Minibinder designs against an Actinomycetaceae RNA-binding S4 domain-containing protein

Target sequence: METFPVKLPIELGQFIKLAGLTETGGQAAEAISSGAFSVNGNVETRRRHKLAEGDVVSATTLDGEVVALRVGSRERA

Starting binder: SSELERARAQIERAKEFAREKGQEDVFPDVDVERMSEDQLIELGESYSRAVDALARKLEEERKNGGMSPRERARYVVLFRLGMRRAIRKVRAQ

Predicted structure:
């Protein structure tokens, strides 16, 4: 499972945009609200859900493959 | 070989499809010239499956009364996930 390093704290919508899955935060929010993403195996529809280090963000692609990214820490200031 | 030519065509088809949908940035700077024949074949097949899946979904939603921005965003994100997964799968081999 890939760990995607980010500066914490981060919201789910920010994470999705930062990971390059959408071009804009609005696109991330719309995809999240439609139920495209799960956090730790549970569908999460709130774009402002705060992620913690070690959380797993996942989705199922249109051709049925599961993609999962683990939240890692990039930098501590 | 014919398998390699097919794989290259599948990759080019996926790039054109993504460009038409405004999603060309989903293709990272991947040096396909350094990929083995087996890697190119796998990548082409994976890309073809992702493109076919999105194309089918877009057509289904069009027939069912159109596509909301939410539905489009969802399908585009899942398409981008599929393309990203395809590259990572090939690189892990």
């Amino acid at each position: 499972m890939e760990t995607f390093p980010v500066k914490l704290p981060i919201e789910l919508g920010q994470f999705i945009k930062l990971a390059g899955l959408t071009e804009t935060g609005g696109q991330a929010a719309e995809a999240i609200s439609s139920g495209a993403f799960s956090v730790n195996g549970n569908v999460e529809t709130r774009r402002r859900h705060k992620l913690a280090e070690g959380d797993v963000v996942s989705a199922t692609t249109l051709d049925g493959e599961v993609v999962a990214l683990r939240v890692g820490s990039r930098e501590r200031a | 070989s014919s398998e390699l030519e097919r794989a290259r065509a599948q990759i080019e088809r996926a790039k054109e499809f993504a460009r038409e949908k405004g999603q060309e940035d989903v293709f990272p700077d991947v040096d396909v010239e350094r990929m083995s024949e087996d890697q190119l074949i796998e990548l082409g097949e994976s890309y073809s499956r992702a493109v076919d899946a999105l194309a089918r979904k877009l057509e289904e939603e069009r027939k069912n009364g159109g596509m909301s921005p939410r539905e489009r965003a969802r399908y585009v994100v899942l398409f981008r996930l599929g393309m990203r997964r395809a590259i990572r799968k090939v690189r892990a081999q």

Nothing here was measured; every structure and every effect on binding is a prediction.

Mutant 1. Placed together in the starting binder, p.Val77Ala and p.Lys89Arg seemed favorable to predicted binding. Both lay in helix 3. Val77 had rested against target Thr22, Ala31 and Phe37, whereas alanine only grazed these and Leu21. Lys89 had no steady partner, but the longer-reaching arginine formed a salt bridge with target Glu65. Either change could have supplied the gain, and both were kept in the parent, the best design so far.

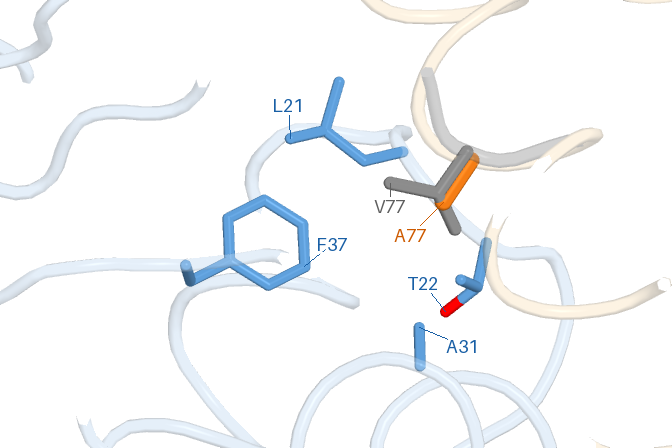
p.Val77Ala beside target Leu21, Thr22, Ala31 and Phe37, with the old side chain gray, the new one orange and target residues blue. In every panel, a dashed line is a polar contact in that particular model; the text goes by what most predictions agree on, which may be fewer bonds.

Mutant 2. p.Leu81Gly with p.Arg84Leu was expected to lower affinity sharply. In helix 3, Leu81 had nestled against target Leu21, Thr61 and Val67, while Arg84 had skimmed Phe4 and Ala19 to Leu21. The mutant could not be placed reliably on the target. Glycine removes a hydrophobic side chain and tends to weaken helices, a plausible cause, though the change at 84 may have contributed.

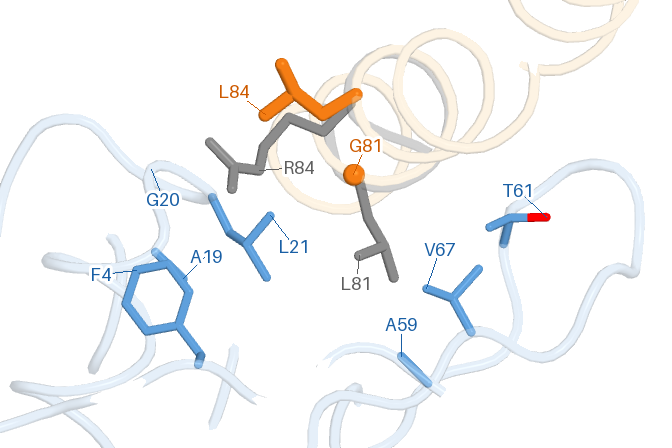
p.Leu81Gly and p.Arg84Leu laid onto the parent's pose, near target Phe4, Ala19, Gly20, Leu21, Thr61 and Val67.

Mutant 3. Predicted binding after p.Ala77Leu was much weaker. Leucine pressed against target Ala31, but binder Arg70, Ala73 and Arg74 lost their packing with target Ser34, Glu30 and Ala36, respectively. New contacts from binder Arg85 to target Glu65 and the Val66 backbone did not compensate. Leucine's branched shape may have nudged helix 3 out of its seat.

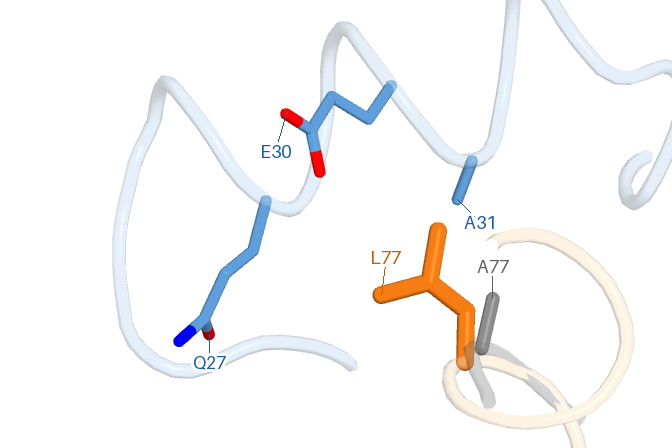
p.Ala77Leu near target Gln27, Glu30 and Ala31, with the old binder laid onto the new pose.

Mutant 4. The changes were p.Ala73Phe and p.Arg84Phe, and the modelled hold on the target was far looser. Ala73, in helix 3, had sat against target Glu30 and Ala31, and Arg84 had lightly touched the stretch around Gly20. No dependable complex emerged. A ring at 73 may have crowded the target helix, but the loss could also have come from replacing Arg84.

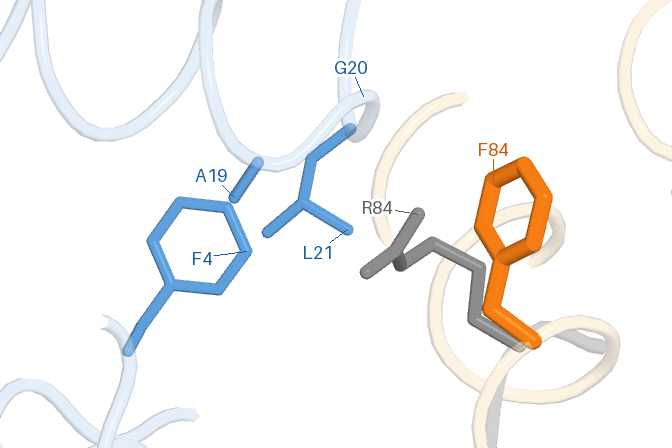
p.Arg84Phe laid onto the parent's pose, near target Phe4, Ala19, Gly20 and Leu21.

Mutant 5. For p.Leu54Phe, the computed consequence for complex formation was a gain. This helix 2 position leaned on target Leu62 before and after, and the broader ring probably covered that hydrophobic side chain better. Binder Arg74, Ala77 and Leu78 also settled against target Gly35, Ala31 and Ala36, respectively. Binder Arg70 let go of target Ser33, and binder Asp25 was no longer close to the like charge of target Glu23. This became the parent.

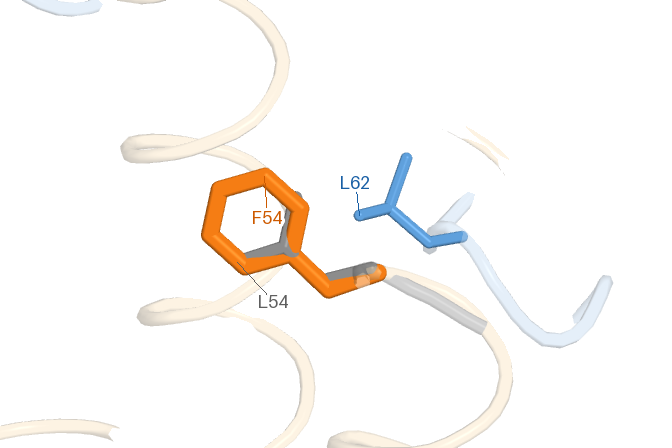
p.Leu54Phe beside target Leu62, with the old binder laid onto the new pose.

Mutant 6. Taken together, p.Asp25Asn and p.Ala53Phe gave a variant that might well bind far less tightly than the parent, by prediction. Loop residue Asp25 had brushed target Glu23 and Gln27; asparagine made no lasting contact. In helix 2, Ala53 had fitted against target Leu62 and Asp63, but phenylalanine kept only Leu62. Binder Ser46, Arg49 and Ala50 picked up contacts with the same target loop, suggesting that the ring had shifted the helix, although neither change was tried alone.

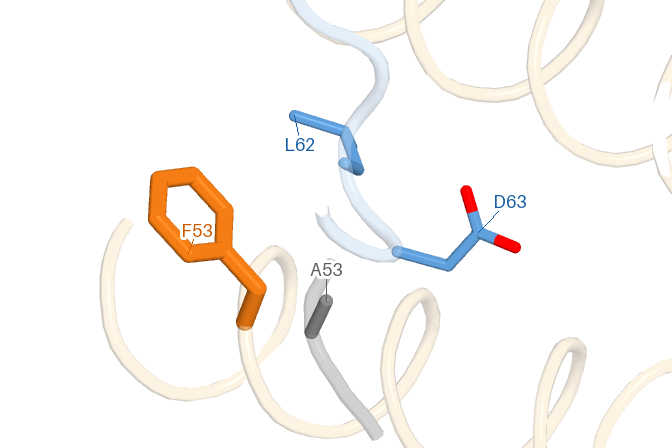
p.Ala53Phe beside target Leu62 and Asp63.

Mutant 7. In the parent, p.Ala50Leu with p.Lys57Arg seemed inconsequential for predicted binding. Both lay in helix 2. Leu50 reached target Asp63, which Ala50 had not steadily touched, but binder Ala53 lost that same contact. Arg57 gave up the contact Lys57 had made with target Leu62. Gains and losses may have cancelled, and the parent stayed.

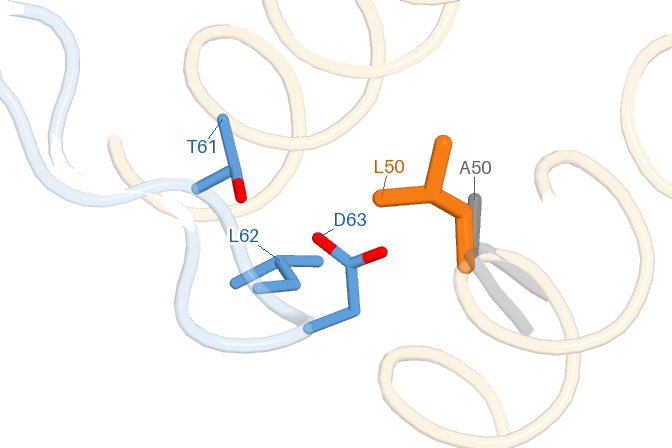
p.Ala50Leu near target Thr61, Leu62 and Asp63.

Mutant 8. p.Val26Leu with p.Ala50Leu was expected to leave affinity about intact. Loop position 26 had no steady target partner as either residue. Leu50 again took over target Asp63 from binder Ala53, and binder Arg80 came against target Gln27. Exchanging one nonpolar neighbor of an aspartate for another apparently offered little, and neither change was kept.

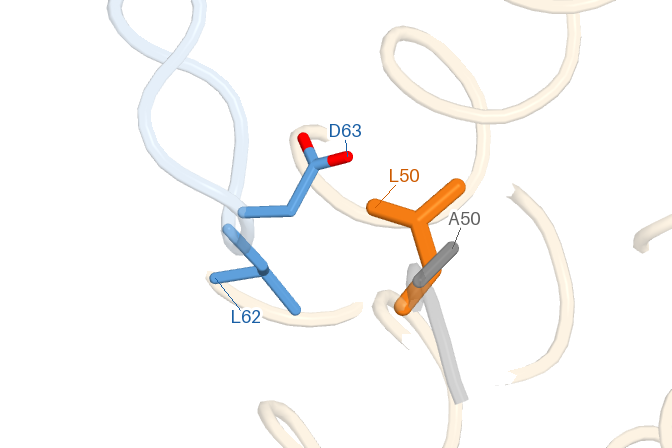
p.Ala50Leu beside target Leu62 and Asp63.

Mutant 9. Predicted binding after p.Ala77Trp and p.Gly82Arg was stronger. Ala77 had met only target Ala31, whereas tryptophan spread over Gln27, Glu30 and Ala31. Its flat ring may have lain along the target helix in a way leucine could not. Also in helix 3, Gly82 had scarcely reached target Thr61; arginine lay against Thr61, Asp63 and Glu65 and formed a salt bridge with Asp63, suiting this acidic patch. Binder Leu81 traded target Thr61 for Phe37, and binder Arg85 lost its salt bridge to target Glu65. The credit could not be divided, and both changes entered the parent.

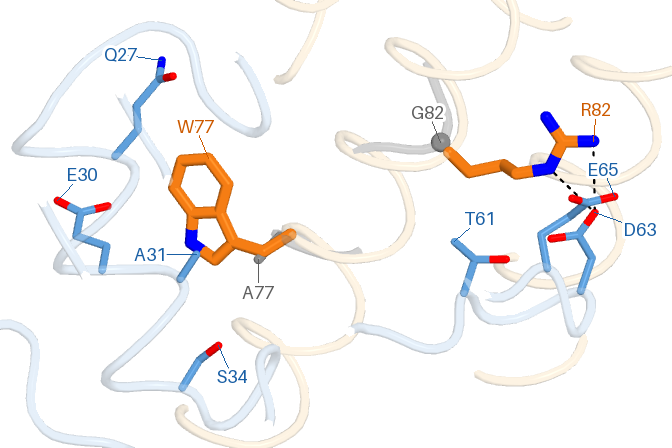
p.Ala77Trp and p.Gly82Arg with target Gln27, Glu30, Ala31, Ser34, Thr61, Asp63 and Glu65.

Mutant 10. The changes were again p.Ala50Leu and p.Lys57Arg, and this time the computed hold was far looser. In the parent, Ala50 had no steady partner and Lys57 rested on target Leu62; the mutant had no trustworthy bound position. The same pair had been neutral in mutant 7, so its effect apparently depended on the newly added Trp77, Arg82 or both.

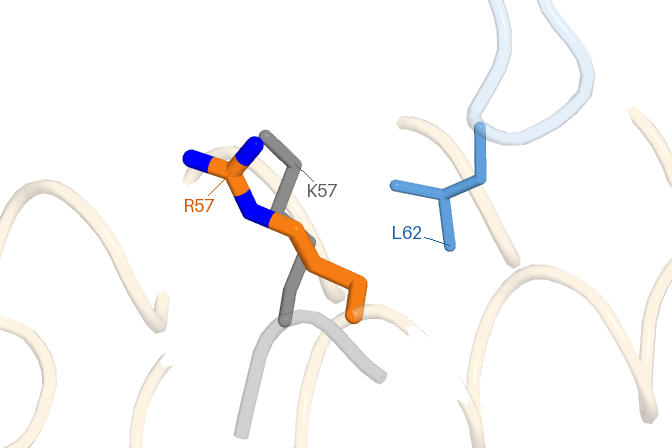
p.Lys57Arg beside target Leu62.

Mutant 11. For p.Arg74Glu, the predicted consequence for complex formation was a heavy loss. Arg74, in helix 3, had stretched across target Ser34, Gly35 and Ala36, and with glutamate the binder no longer docked convincingly. The shorter side chain probably covered less of this turn, and its negative charge may have been unwelcome on a largely acidic target face.

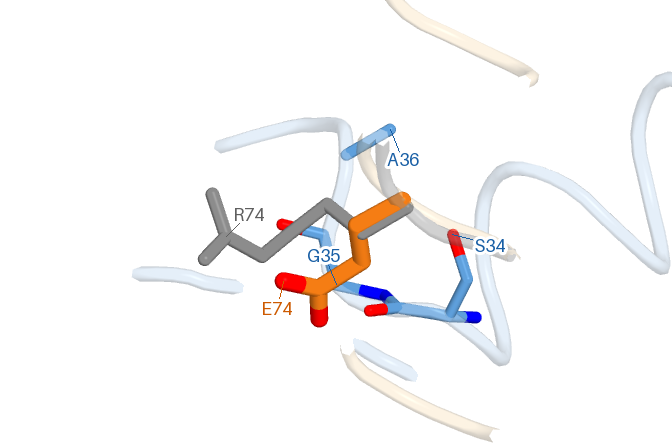
p.Arg74Glu laid onto the parent's pose, near target Ser34, Gly35 and Ala36.

Mutant 12. Taken alone, p.Ala50Leu gave a variant that might well bind far less tightly, according to the prediction. Ala50 had no steady target contact to lose, yet leucine left the pose uncertain and was by itself enough to cause a loss like that of mutant 10. Leu50 had earlier reached target Asp63, now the partner of binder Arg82, so the two side chains may have competed for space.

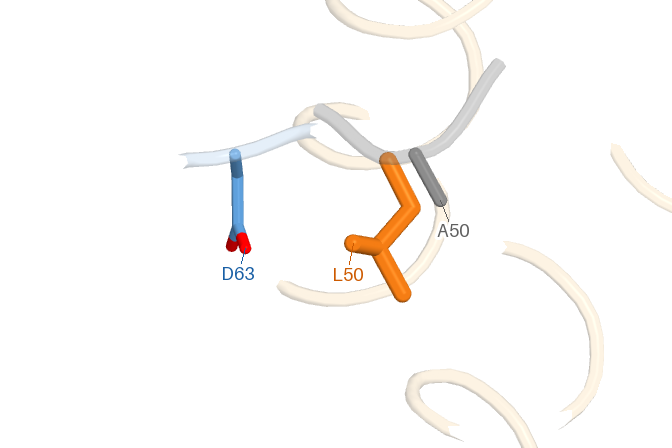
p.Ala50Leu near target Asp63.

Mutant 13. It seemed that p.Leu40Ile made no real difference to predicted binding. Neither side chain at this helix 2 position engaged the target. Binder Asp25, which had returned near target Glu23 in mutant 9, moved away again without evident benefit. The change was not kept.

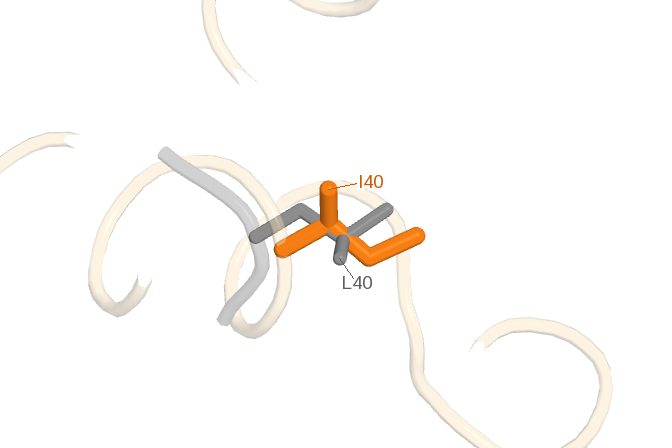
p.Leu40Ile, with no target residue close enough to be drawn.

Mutant 14. p.Glu20Arg with p.Ala50Leu was expected to lower affinity greatly. Neither Glu20, in helix 1, nor Ala50 had steadily touched the target, and the mutant gave no reliable complex. Leu50 alone had done the same, so little could be learned about Arg20 except that it brought no rescue.

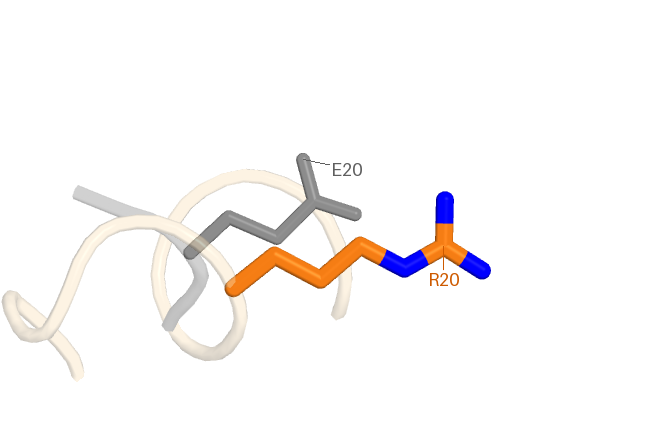
p.Glu20Arg laid onto the parent's pose, with no target residue close enough to be drawn.

Mutant 15. Modelled binding after p.Ala53Gly was about the same. Alanine's methyl group had sat against target Leu62 and Asp63, which glycine only just reached. That packing therefore appeared dispensable, perhaps because binder Phe54, Tyr75 and Leu78 also surrounded Leu62. The parent was retained.

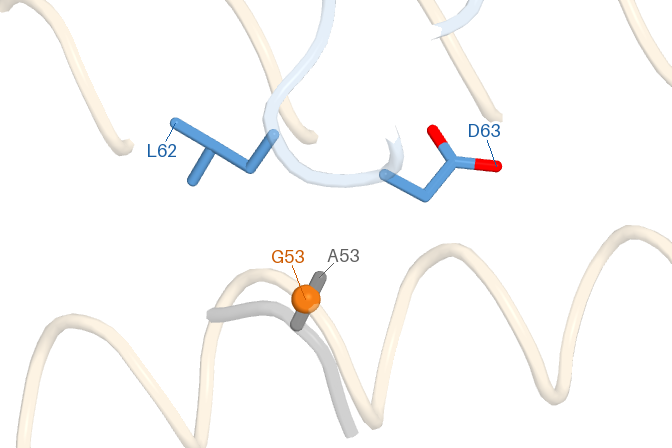
p.Ala53Gly beside target Leu62 and Asp63.

Mutant 16. The changes were p.Ser48Ala and p.Ala50Leu, and the predicted hold was much looser. Both helix 2 positions had lacked steady target partners, and the mutant could not be docked with confidence. Alanine generally favors helices, but any such benefit at 48 did not offset Leu50.

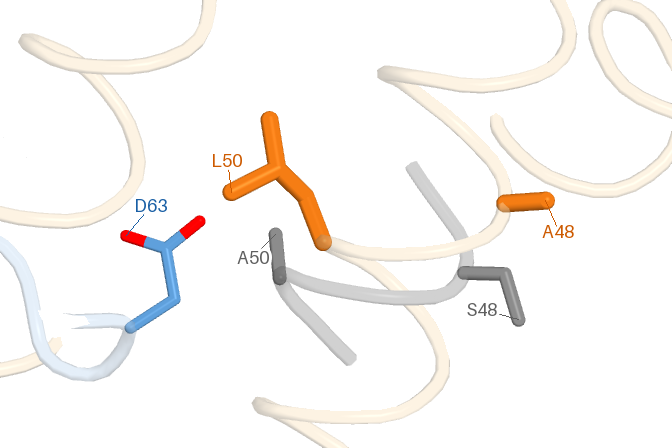
p.Ser48Ala and p.Ala50Leu near target Asp63.

Mutant 17. For p.Ala50Leu with p.Trp77Ala, the computed consequence was a large loss of complex formation. Alanine removed the ring that had covered target Gln27, Glu30 and Ala31, and no credible pose remained. Leu50 and Ala77 had coexisted harmlessly in mutants 7 and 8, which still had Gly82. This supported a conflict between Leu50 and Arg82 without proving it, and left the separate worth of Trp77 unknown.

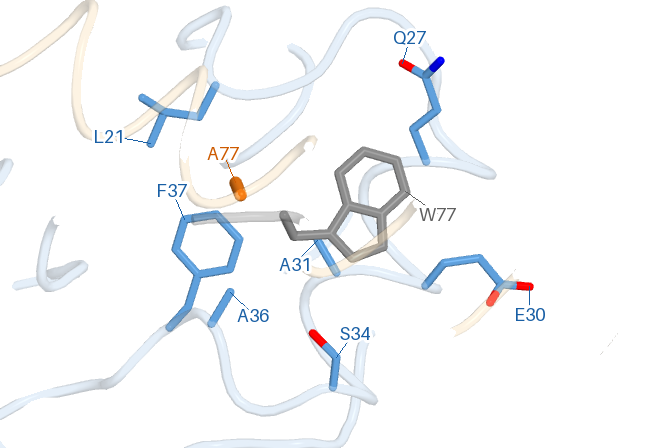
p.Trp77Ala among target Leu21, Gln27, Glu30, Ala31, Ser34, Ala36 and Phe37.

The best design was mutant 9, which differed from the start by p.Leu54Phe, p.Val77Trp, p.Gly82Arg and p.Lys89Arg. It was predicted to bind far better than the starting binder, with a confidently modelled interface.

Final sequence: SSELERARAQIERAKEFAREKGQEDVFPDVDVERMSEDQLIELGESYSRAVDAFARKLEEERKNGGMSPRERARYVWLFRLRMRRAIRRVRAQ

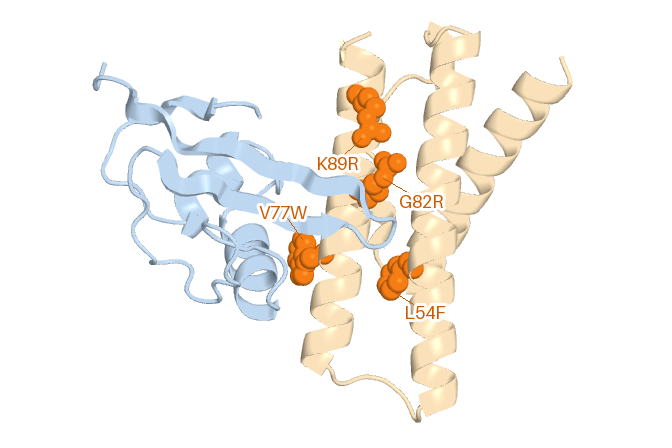
The final complex, with the target pale blue, the binder pale orange and side chains that differ from the start as orange spheres.

The predictions favored a binder that laid helix 3 across the target and used helix 2 to enclose target Leu62. Phenylalanine at binder position 54, the only gain traced to a single change, joined Tyr75 and Leu78 around that leucine. Binder Leu81 supplied a hydrophobic side chain for target Leu21, Phe37 and Val67, and Arg74 covered target Ser34 to Ala36. Tryptophan at 77 lay along the target helix, and arginines at 82 and 89 met target Asp63 and Glu65, though each of these arrived with another change. Binder Arg49, Arg84 and Arg88 added salt bridges to target Asp63, Glu23 and Glu2, respectively, consistent with a preference for positive charge around the hydrophobic center.

The predictions disfavored glutamate at binder position 74, leucine at 77 and, once Arg82 was present, leucine at 50. Glycine at 81, phenylalanine at 53 or 73, asparagine at 25 and hydrophobic replacements for Arg84 appeared only in pairs that fared badly, so they remained suspect without being individually to blame. Small residues at 50 and 53 were the safer choice beside the target's Leu62–Asp63 loop.